# A helical minibinder against a TlpA family disulfide reductase

The binder covered a surface formed by two helical stretches and the neighbouring loops and strands of a TlpA family protein disulfide reductase from the Bacteroidota/Chlorobiota group. Hydrophobic side chains ran through the middle of this patch, with acidic ones at both ends. The 65-residue minibinder met it with its third helix.

Target sequence: MNRFYLLALAGLVLAGCQTDASPSADSPLVEVEDATELIDHVIEEGNEITVLNFWATWCGPCRIEFPDLKAFDEEMEGQGVEVRFVSVDDGEMMPQVREFLNEQGVTERSFVSPDNTMLAGQLHPMYGASLPVTFVVDAEGIVRGAHLGVITKDRLAEMVQGVRDGTLDITTQI

Starting binder: QKRILSPEEIRELIEEKAEELAENDASYEEVKAVMDELVERSPNPKRAAFLFNQAVREARRRRRQ

The two are predicted to dock like this:
Amino acid sequence: MNRFYLLALAGLVLAGCQTDASPSADSPLVEVEDATELIDHVIEEGNEITVLNFWATWCGPCRIEFPDLKAFDEEMEGQGVEVRFVSVDDGEMMPQVREFLNEQGVTERSFVSPDNTMLAGQLHPMYGASLPVTFVVDAEGIVRGAHLGVITKDRLAEMVQGVRDGTLDITTQI
Amino acid sequence: QKRILSPEEIRELIEEKAEELAENDASYEEVKAVMDELVERSPNPKRAAFLFNQAVREARRRRRQ
């Protein structure tokens, strides 16, 4: 990152018009090619536990569960647990992905893997293209648990506690 | 002549190589070279790379115990 932008932007905080020009509709989207790259980002963020939720704009159940995932993320604020959303929509659907994330109030970065509906299968072979699917990943990038289908805050809390207690562990298979 | 190995053969090779790399405190470059060879021999290169990196991290964690 160029430090000149930090100095040049100091004055923008004082401009009243800046609030209208804010790209508040643009959640940061990070494109990942595969599960290895996704997990590298998870490790880089340094959270104790990351909840990865795989979704797509055409997935009705994914959209239905989204408020619970957001509420859980807010409840875990400052506790080392973060929820991150991973879209596997086609590349042409990125405007719709951004629109939905903005509607849901997602301000943290999200991940996208365009045209890669099998991304979840790289994390665990039982979870090919089915959505929604949610993974719980520890600070070392190890997938500790998964949930296929609509998930609730209570189920997420159970999984997070299981990771912390060492009682949640997923068998890795090819 | 690098034949594609079966999923079971790749899984076993991943575990063996991850333990060896962790035991020898292998460098980043050494780990990457082993990964690159494994993926060329795998029926599912992306999954194999993921599993290999995870196995190395797990093997290193166990050795810190």
């Amino acid at each position: 990152m160029n430090r000149f932008y930090l100095l040049a932007l100091a004055g923008l905080v004082l401009a009243g018009c800046q609030t209208d020009a804010s790209p508040s509709a643009d959640s940061p989207l990070v494109e990942v090619e595969d599960a290895t790259e996704l997990i590298d980002h998870v490790i880089e963020e340094g959270n104790e536990i990351t909840v990865l939720n795989f979704w797509a704009t055409w997935c009705g159940p994914c959209r239905i569960e989204f408020p619970d995932l957001k509420a859980f993320d807010e409840e875990m604020e400052g506790q080392g647990v973060e929820v991150r959303f991973v879209s596997v929509d086609d590349g042409e659907m990125m405007p719709q992905v951004r629109e939905f994330l903005n509607e849901q109030g997602v301000t943290e970065r999200s991940f996208v893997s365009p045209d890669n509906t099998m991304l979840a299968g790289q994390l665990h072979p039982m979870y090919g293209a089915s959505l929604p699917v949610t993974f719980v990943v520890d600070a070392e990038g190890i997938v500790r648990g998964a949930h296929l289908g609509v998930i609730t805050k209570d189920r997420l809390a159970e999984m997070v506690q299981g990771v912390r207690d060492g009682t949640l562990d997923i068998t890795t298979q090819i | 002549q690098k034949r594609i190995l079966s999923p079971e053969e790749i899984r076993e090779l991943i575990e063996e190589k991850a333990e060896e790399l962790a035991e020898n405190d292998a460098s980043y470059e050494e780990v990457k070279a082993v990964m690159d060879e494994l993926v060329e021999r795998s029926p599912n290169p992306k999954r194999a790379a993921f599993l290999f990196n995870q196995a190395v991290r797990e093997a290193r964690r166990r050795r810190r115990q």

All structures and binding effects described here were predicted, not measured. Each round mutated the template, meaning the best design up to that point.

## Round 1

The binder took A to E at position 49 and R to F at position 57, both in helix 3. A49 had grazed target T36, while R57 had lain against target I43 and G141 and hydrogen-bonded to the backbone of E140 and G141.

The variant ranked lower, with no reliable pose. Phenylalanine cannot donate those bonds, and glutamate added charge near an acidic surface, so either could have been responsible.

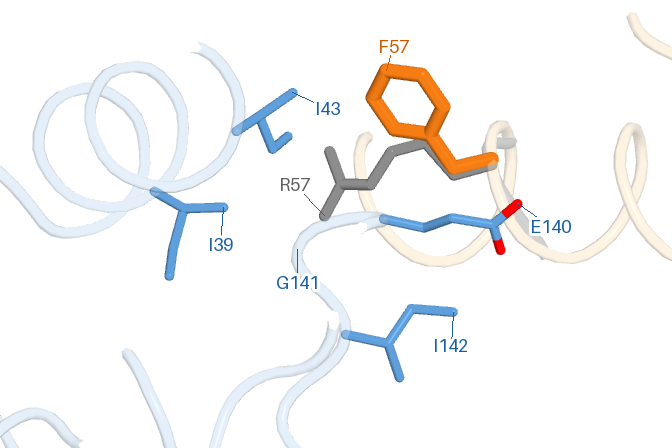
R to F at position 57, overlaid on the template pose near I43, E140 and G141, with the old side chain gray, the new one orange and target residues blue. In every panel, a dashed line is a polar contact in that particular model; the text counts only contacts that most of the models share.

## Round 2

Next came F to P at position 50. Binder F50 had nestled among target A35, I39, L123 and V143, with a backbone hydrogen bond to T36.

This was a poorer predicted binder and could not be placed confidently. Proline probably left the hydrophobic patch unfilled and may have distorted helix 3.

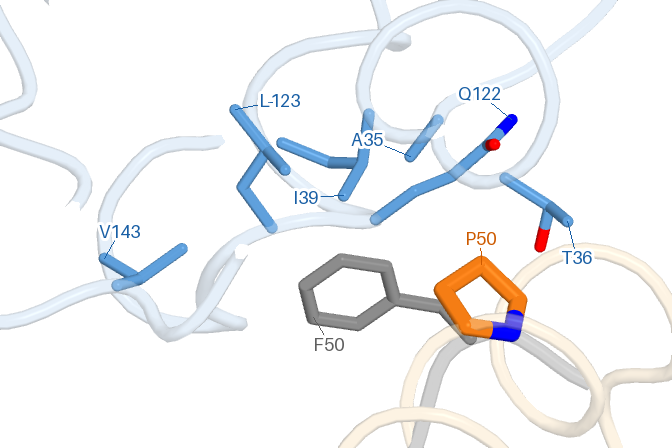
F to P at position 50, overlaid near target A35, I39, L123 and V143.

## Round 3

K to R at position 46 was paired with R to Q at position 57. Binder K46 had formed salt bridges with target E33 and D34 and touched Q122; R57 had bonded to the target's E140–G141 backbone.

The design was predicted to bind worse, and its pose was uncertain. Since position 46 kept its charge, the shorter, neutral Q57 was a plausible cause, though it was not tested alone.

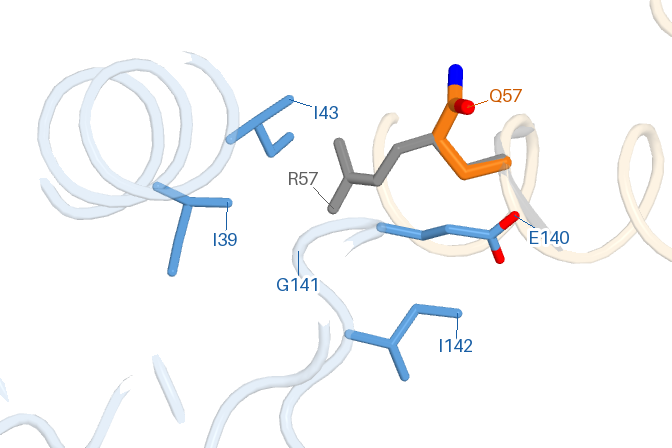
R to Q at position 57, overlaid near target I43, E140 and G141.

## Round 4

The mutation was R to S at position 47, where the binder's arginine had rested on target Q122 and P125.

A weaker binder was expected, and no dependable pose emerged. Serine was probably too short to reach that part of the target.

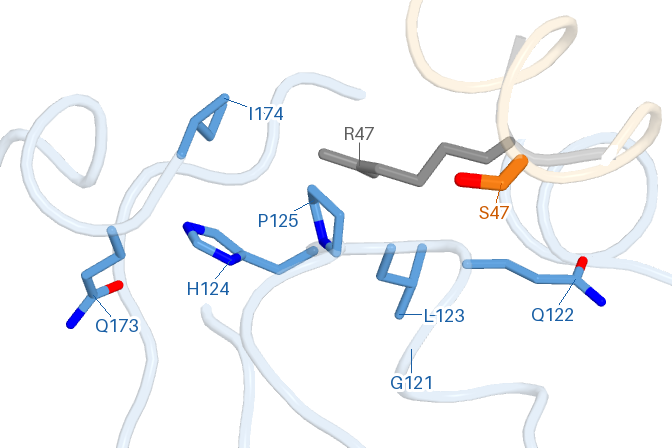
R to S at position 47, beside target residues G121 to P125.

## Round 5

This round tried R to N at position 61. Binder R61 had made salt bridges with target D138 and E140, despite lying near the like-charged R144.

The variant was predicted to bind more weakly and lacked a convincing placement. Asparagine likely had neither the reach nor the charge to engage the acidic pair.

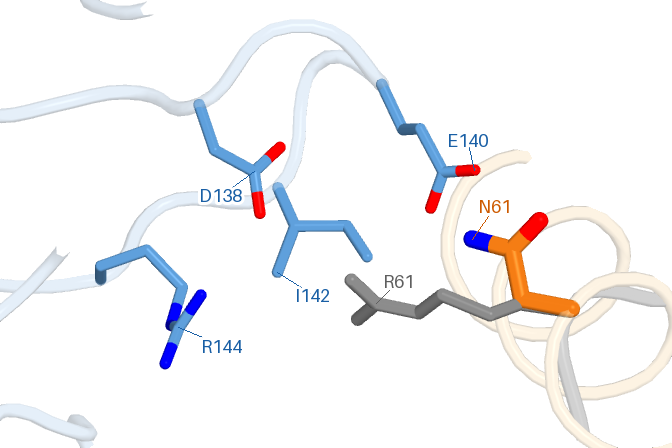
R to N at position 61, overlaid near target D138, E140 and R144.

## Round 6

The binder received R to I at position 11, in helix 1, and N to T at position 53, in helix 3. R11 had made no lasting target contact, and N53 had only brushed target T36.

The design ranked about level, so the starting template stayed. Binder I11 and L51 now touched target P125, T53 stood clear, and R57 lost its backbone bonds and its contact with target I43. Gains and losses may have cancelled.

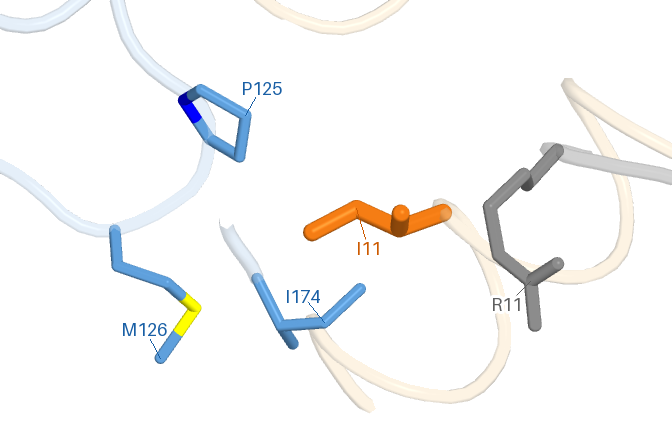
R to I at position 11, near target P125, M126 and I174.

## Round 7

R to S at position 47 was combined with F to N at position 50. The old residues had covered target Q122 and P125 and the hydrophobic patch around I39, respectively.

The result was a poorer predicted binder without a trustworthy pose. Polar asparagine seemed ill suited to the patch, but S47 had already ranked lower alone, so the effect of N50 remained unknown.

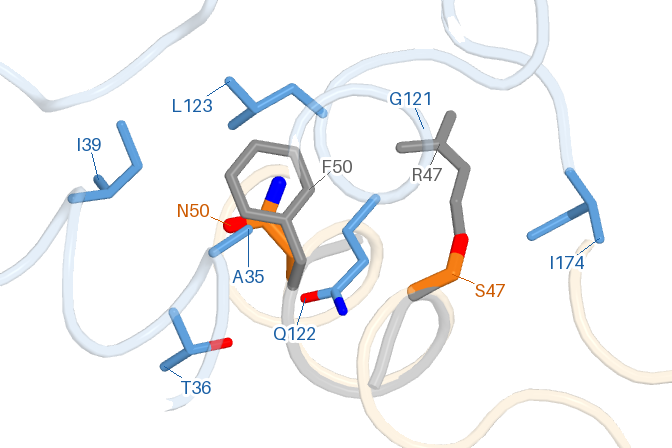
F to N at position 50 and R to S at position 47, overlaid near target A35, I39, Q122 and L123.

## Round 8

K to N at position 46 replaced the binder lysine that had paired with target E33 and D34.

This design ranked lower, its position on the target unresolved. A short, neutral amide could not form salt bridges, suggesting that they helped secure this end of the helix.

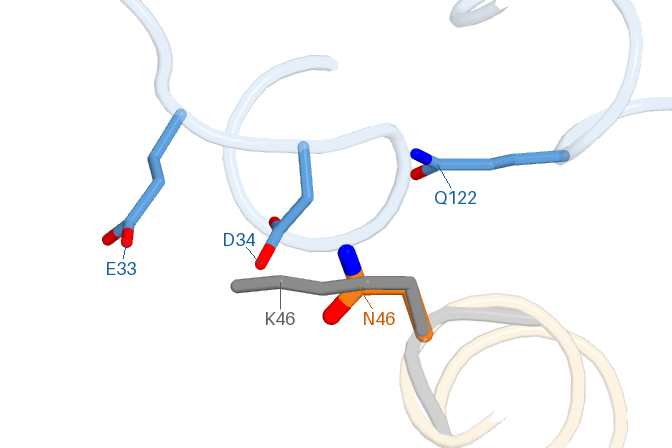
K to N at position 46, overlaid near target E33, D34 and Q122.

## Round 9

The mutation was E to K at position 58, in helix 3. Binder E58 had made only glancing contact with target I142.

The variant was predicted to bind far more tightly and became the template. K58 settled against I142. Binder R57 gained a salt bridge with target D40 and contact with I142, while Q54 replaced it in bonding to the G141 backbone. Lysine's long aliphatic stem probably suited the isoleucine, and reversing the charge may have eased repulsion from the acidic surface.

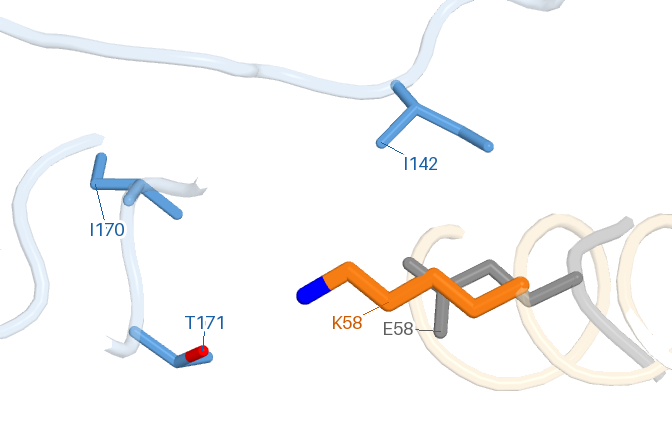
E to K at position 58, beside target I142, I170 and T171.

## Round 10

Next was R to M at position 47. In the new template, binder R47 had touched target P125 and hydrogen-bonded to the backbone of G121, Q122 and P125.

A much weaker binder was expected, with no credible pose. Methionine is long but cannot donate side-chain hydrogen bonds, so reach alone appeared insufficient.

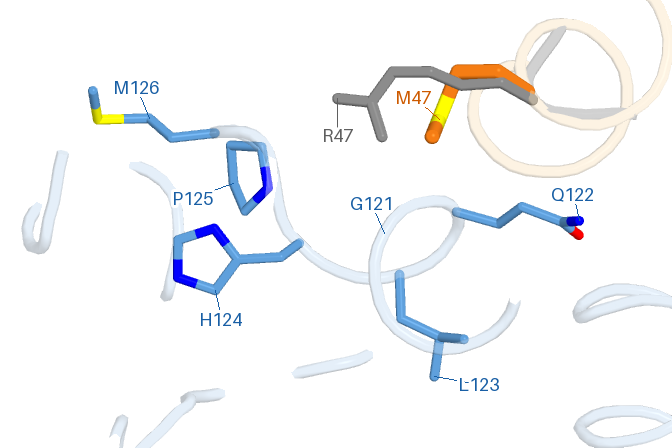
R to M at position 47, overlaid near target G121, Q122 and P125.

## Round 11

R to P at position 3 accompanied K to E at position 58. Binder R3 had sat in a loop without steady target contact, while K58 had leaned on target I142.

The pair ranked far lower. P3 stayed off the target, and E58 formed a salt bridge with target R144. Binder F50, Q54 and R57 lost their links to target Q122, G141 and D40, respectively, although R57 regained its G141 bond. Given round 9, the reversal at 58 was the likely cause, despite its new ion pair.

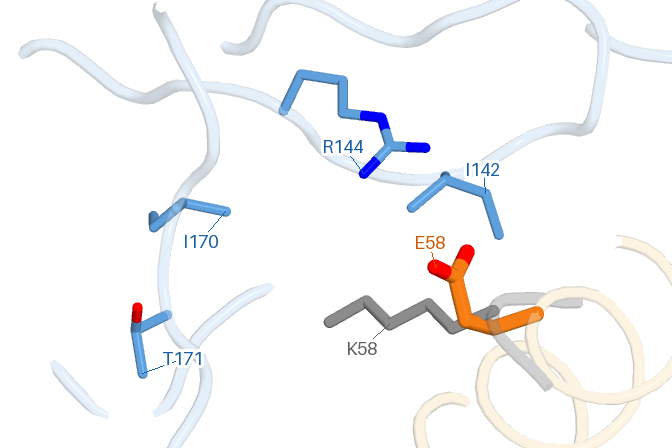
K to E at position 58, near target I142 and R144.

## Round 12

The binder took E to R at position 12, in helix 1, and A to Q at position 49. E12 had been out of contact, and A49 had just reached target T36.

This was a better predicted binder, and both mutations joined K58 in the template. Q49 lay against T36, while R12 made no steady contact. Added packing or a more positive charge could have helped. Binder F50, Q54 and R57 changed contacts just as in round 11, so those shifts probably did not explain that earlier drop.

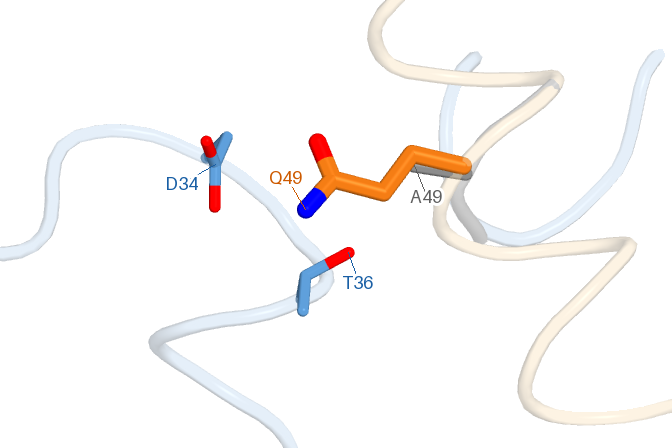
A to Q at position 49, beside target D34 and T36.

## Round 13

R to K at position 61 altered the binder residue bridging target D138 and E140.

The variant was predicted to bind worse. K61 kept both salt bridges and also touched target I142, so the contacts offered no clear explanation. Arginine's broad guanidinium group may have engaged the acids more effectively.

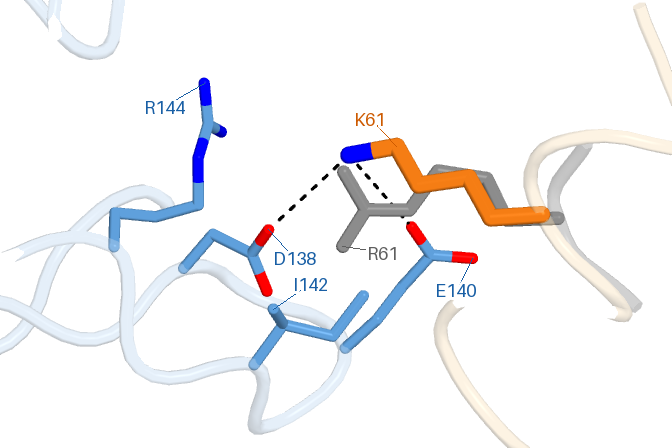
R to K at position 61, among target D138, E140, I142 and R144.

## Round 14

V to I at position 31, in helix 2, came with N to L at position 53. Binder V31 had been away from the interface, and N53 had skimmed target T36.

The design was a far poorer predicted binder. I31 remained out of contact and L53 pressed on T36, but the pose moved, and binder R57 lost target I43 and its G141 bond. Leucine may have wedged the helix aside, or I31 may have disturbed the binder's own packing.

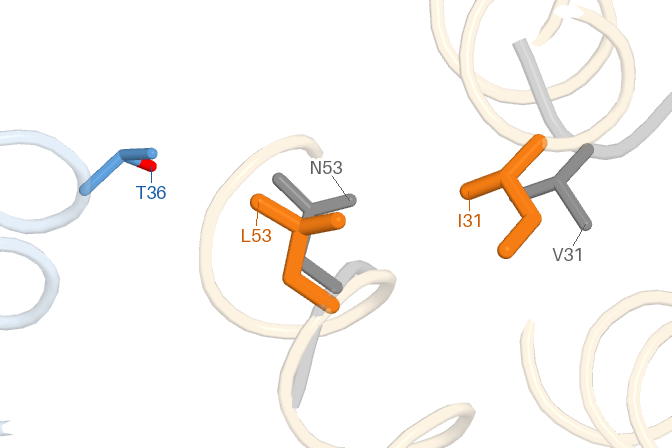
N to L at position 53 and V to I at position 31, with target T36.

## Round 15

The mutation was A to V at position 22, a site in the binder's first helix with no steady target contact.

The variant ranked higher and became the template. V22 did not engage the target either, leaving the gain unexplained by contacts. Firmer packing within the binder was one possibility.

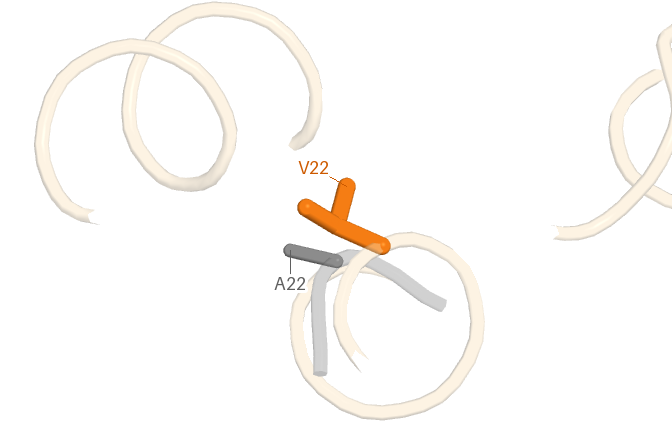
A to V at position 22, with no target residue close enough to draw.

## Round 16

R to E at position 3 reversed the charge of a binder loop residue lying off the interface.

Predicted binding was essentially unchanged, and the template kept R3. E3 also stayed clear of the target, suggesting that charge this far away mattered little.

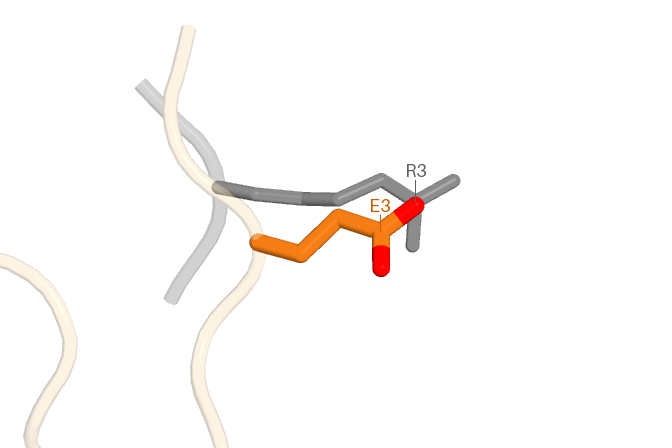
R to E at position 3, with no target residue within drawing range.

## Round 17

R to Y at position 47 was joined by R to K at position 64, near the end of helix 3. Binder R47 had bonded to the target's G121 backbone and rested on Q122 and P125; R64 had formed a salt bridge with target E140.

The variant was predicted to bind much more weakly and was dropped. Y47 spread across target Q122 to P125 without the backbone bond, and K64 lost hold of E140. Broader packing apparently could not replace the polar contacts, though the two mutations' shares were unknown.

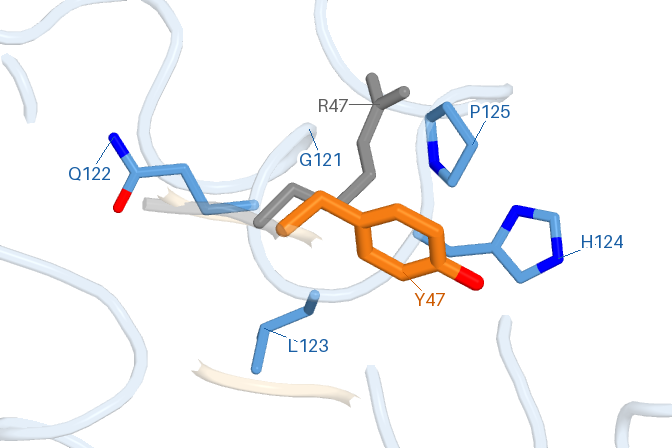
R to Y at position 47, beside target residues G121 to P125.

## What this target wants from a binder

The best design came from round 15 and carried E to R at position 12, A to V at 22, A to Q at 49 and E to K at 58. It was a far better predicted binder than the start, with a confidently modelled interface.

Final binder: QKRILSPEEIRRLIEEKAEELVENDASYEEVKAVMDELVERSPNPKRAQFLFNQAVRKARRRRRQ

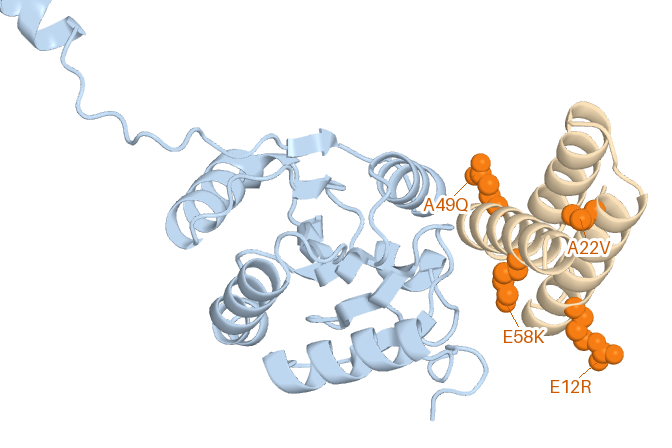
The final complex, with the target pale blue, the binder pale orange and the side chains that differ from the start as orange spheres.

The predictions favored a helix with a hydrophobic anchor flanked by long, basic side chains. Binder F50 filled the patch of target A35, I39, L123 and V143. At one end, binder K46 paired with target D34, and R47 bonded to the G121 backbone. At the other, binder R57 bonded to the target's E140–G141 backbone, R61 paired with D138 and E140, and R64 with E140. Binder Q54, never mutated, touched target I142 and bonded to the V143 backbone.

Lysine at 58, against target I142, gave the largest predicted gain. V22 helped from outside the interface, and Q49 and R12 helped as a pair.

The predictions argued against glutamate at 58, proline at 50, asparagine at 46, and replacing arginine at 47 or 61, even with lysine in the case of 61. Replacing R57 or R64, or placing leucine at 53, also looked unfavorable, though each was tried only alongside another mutation.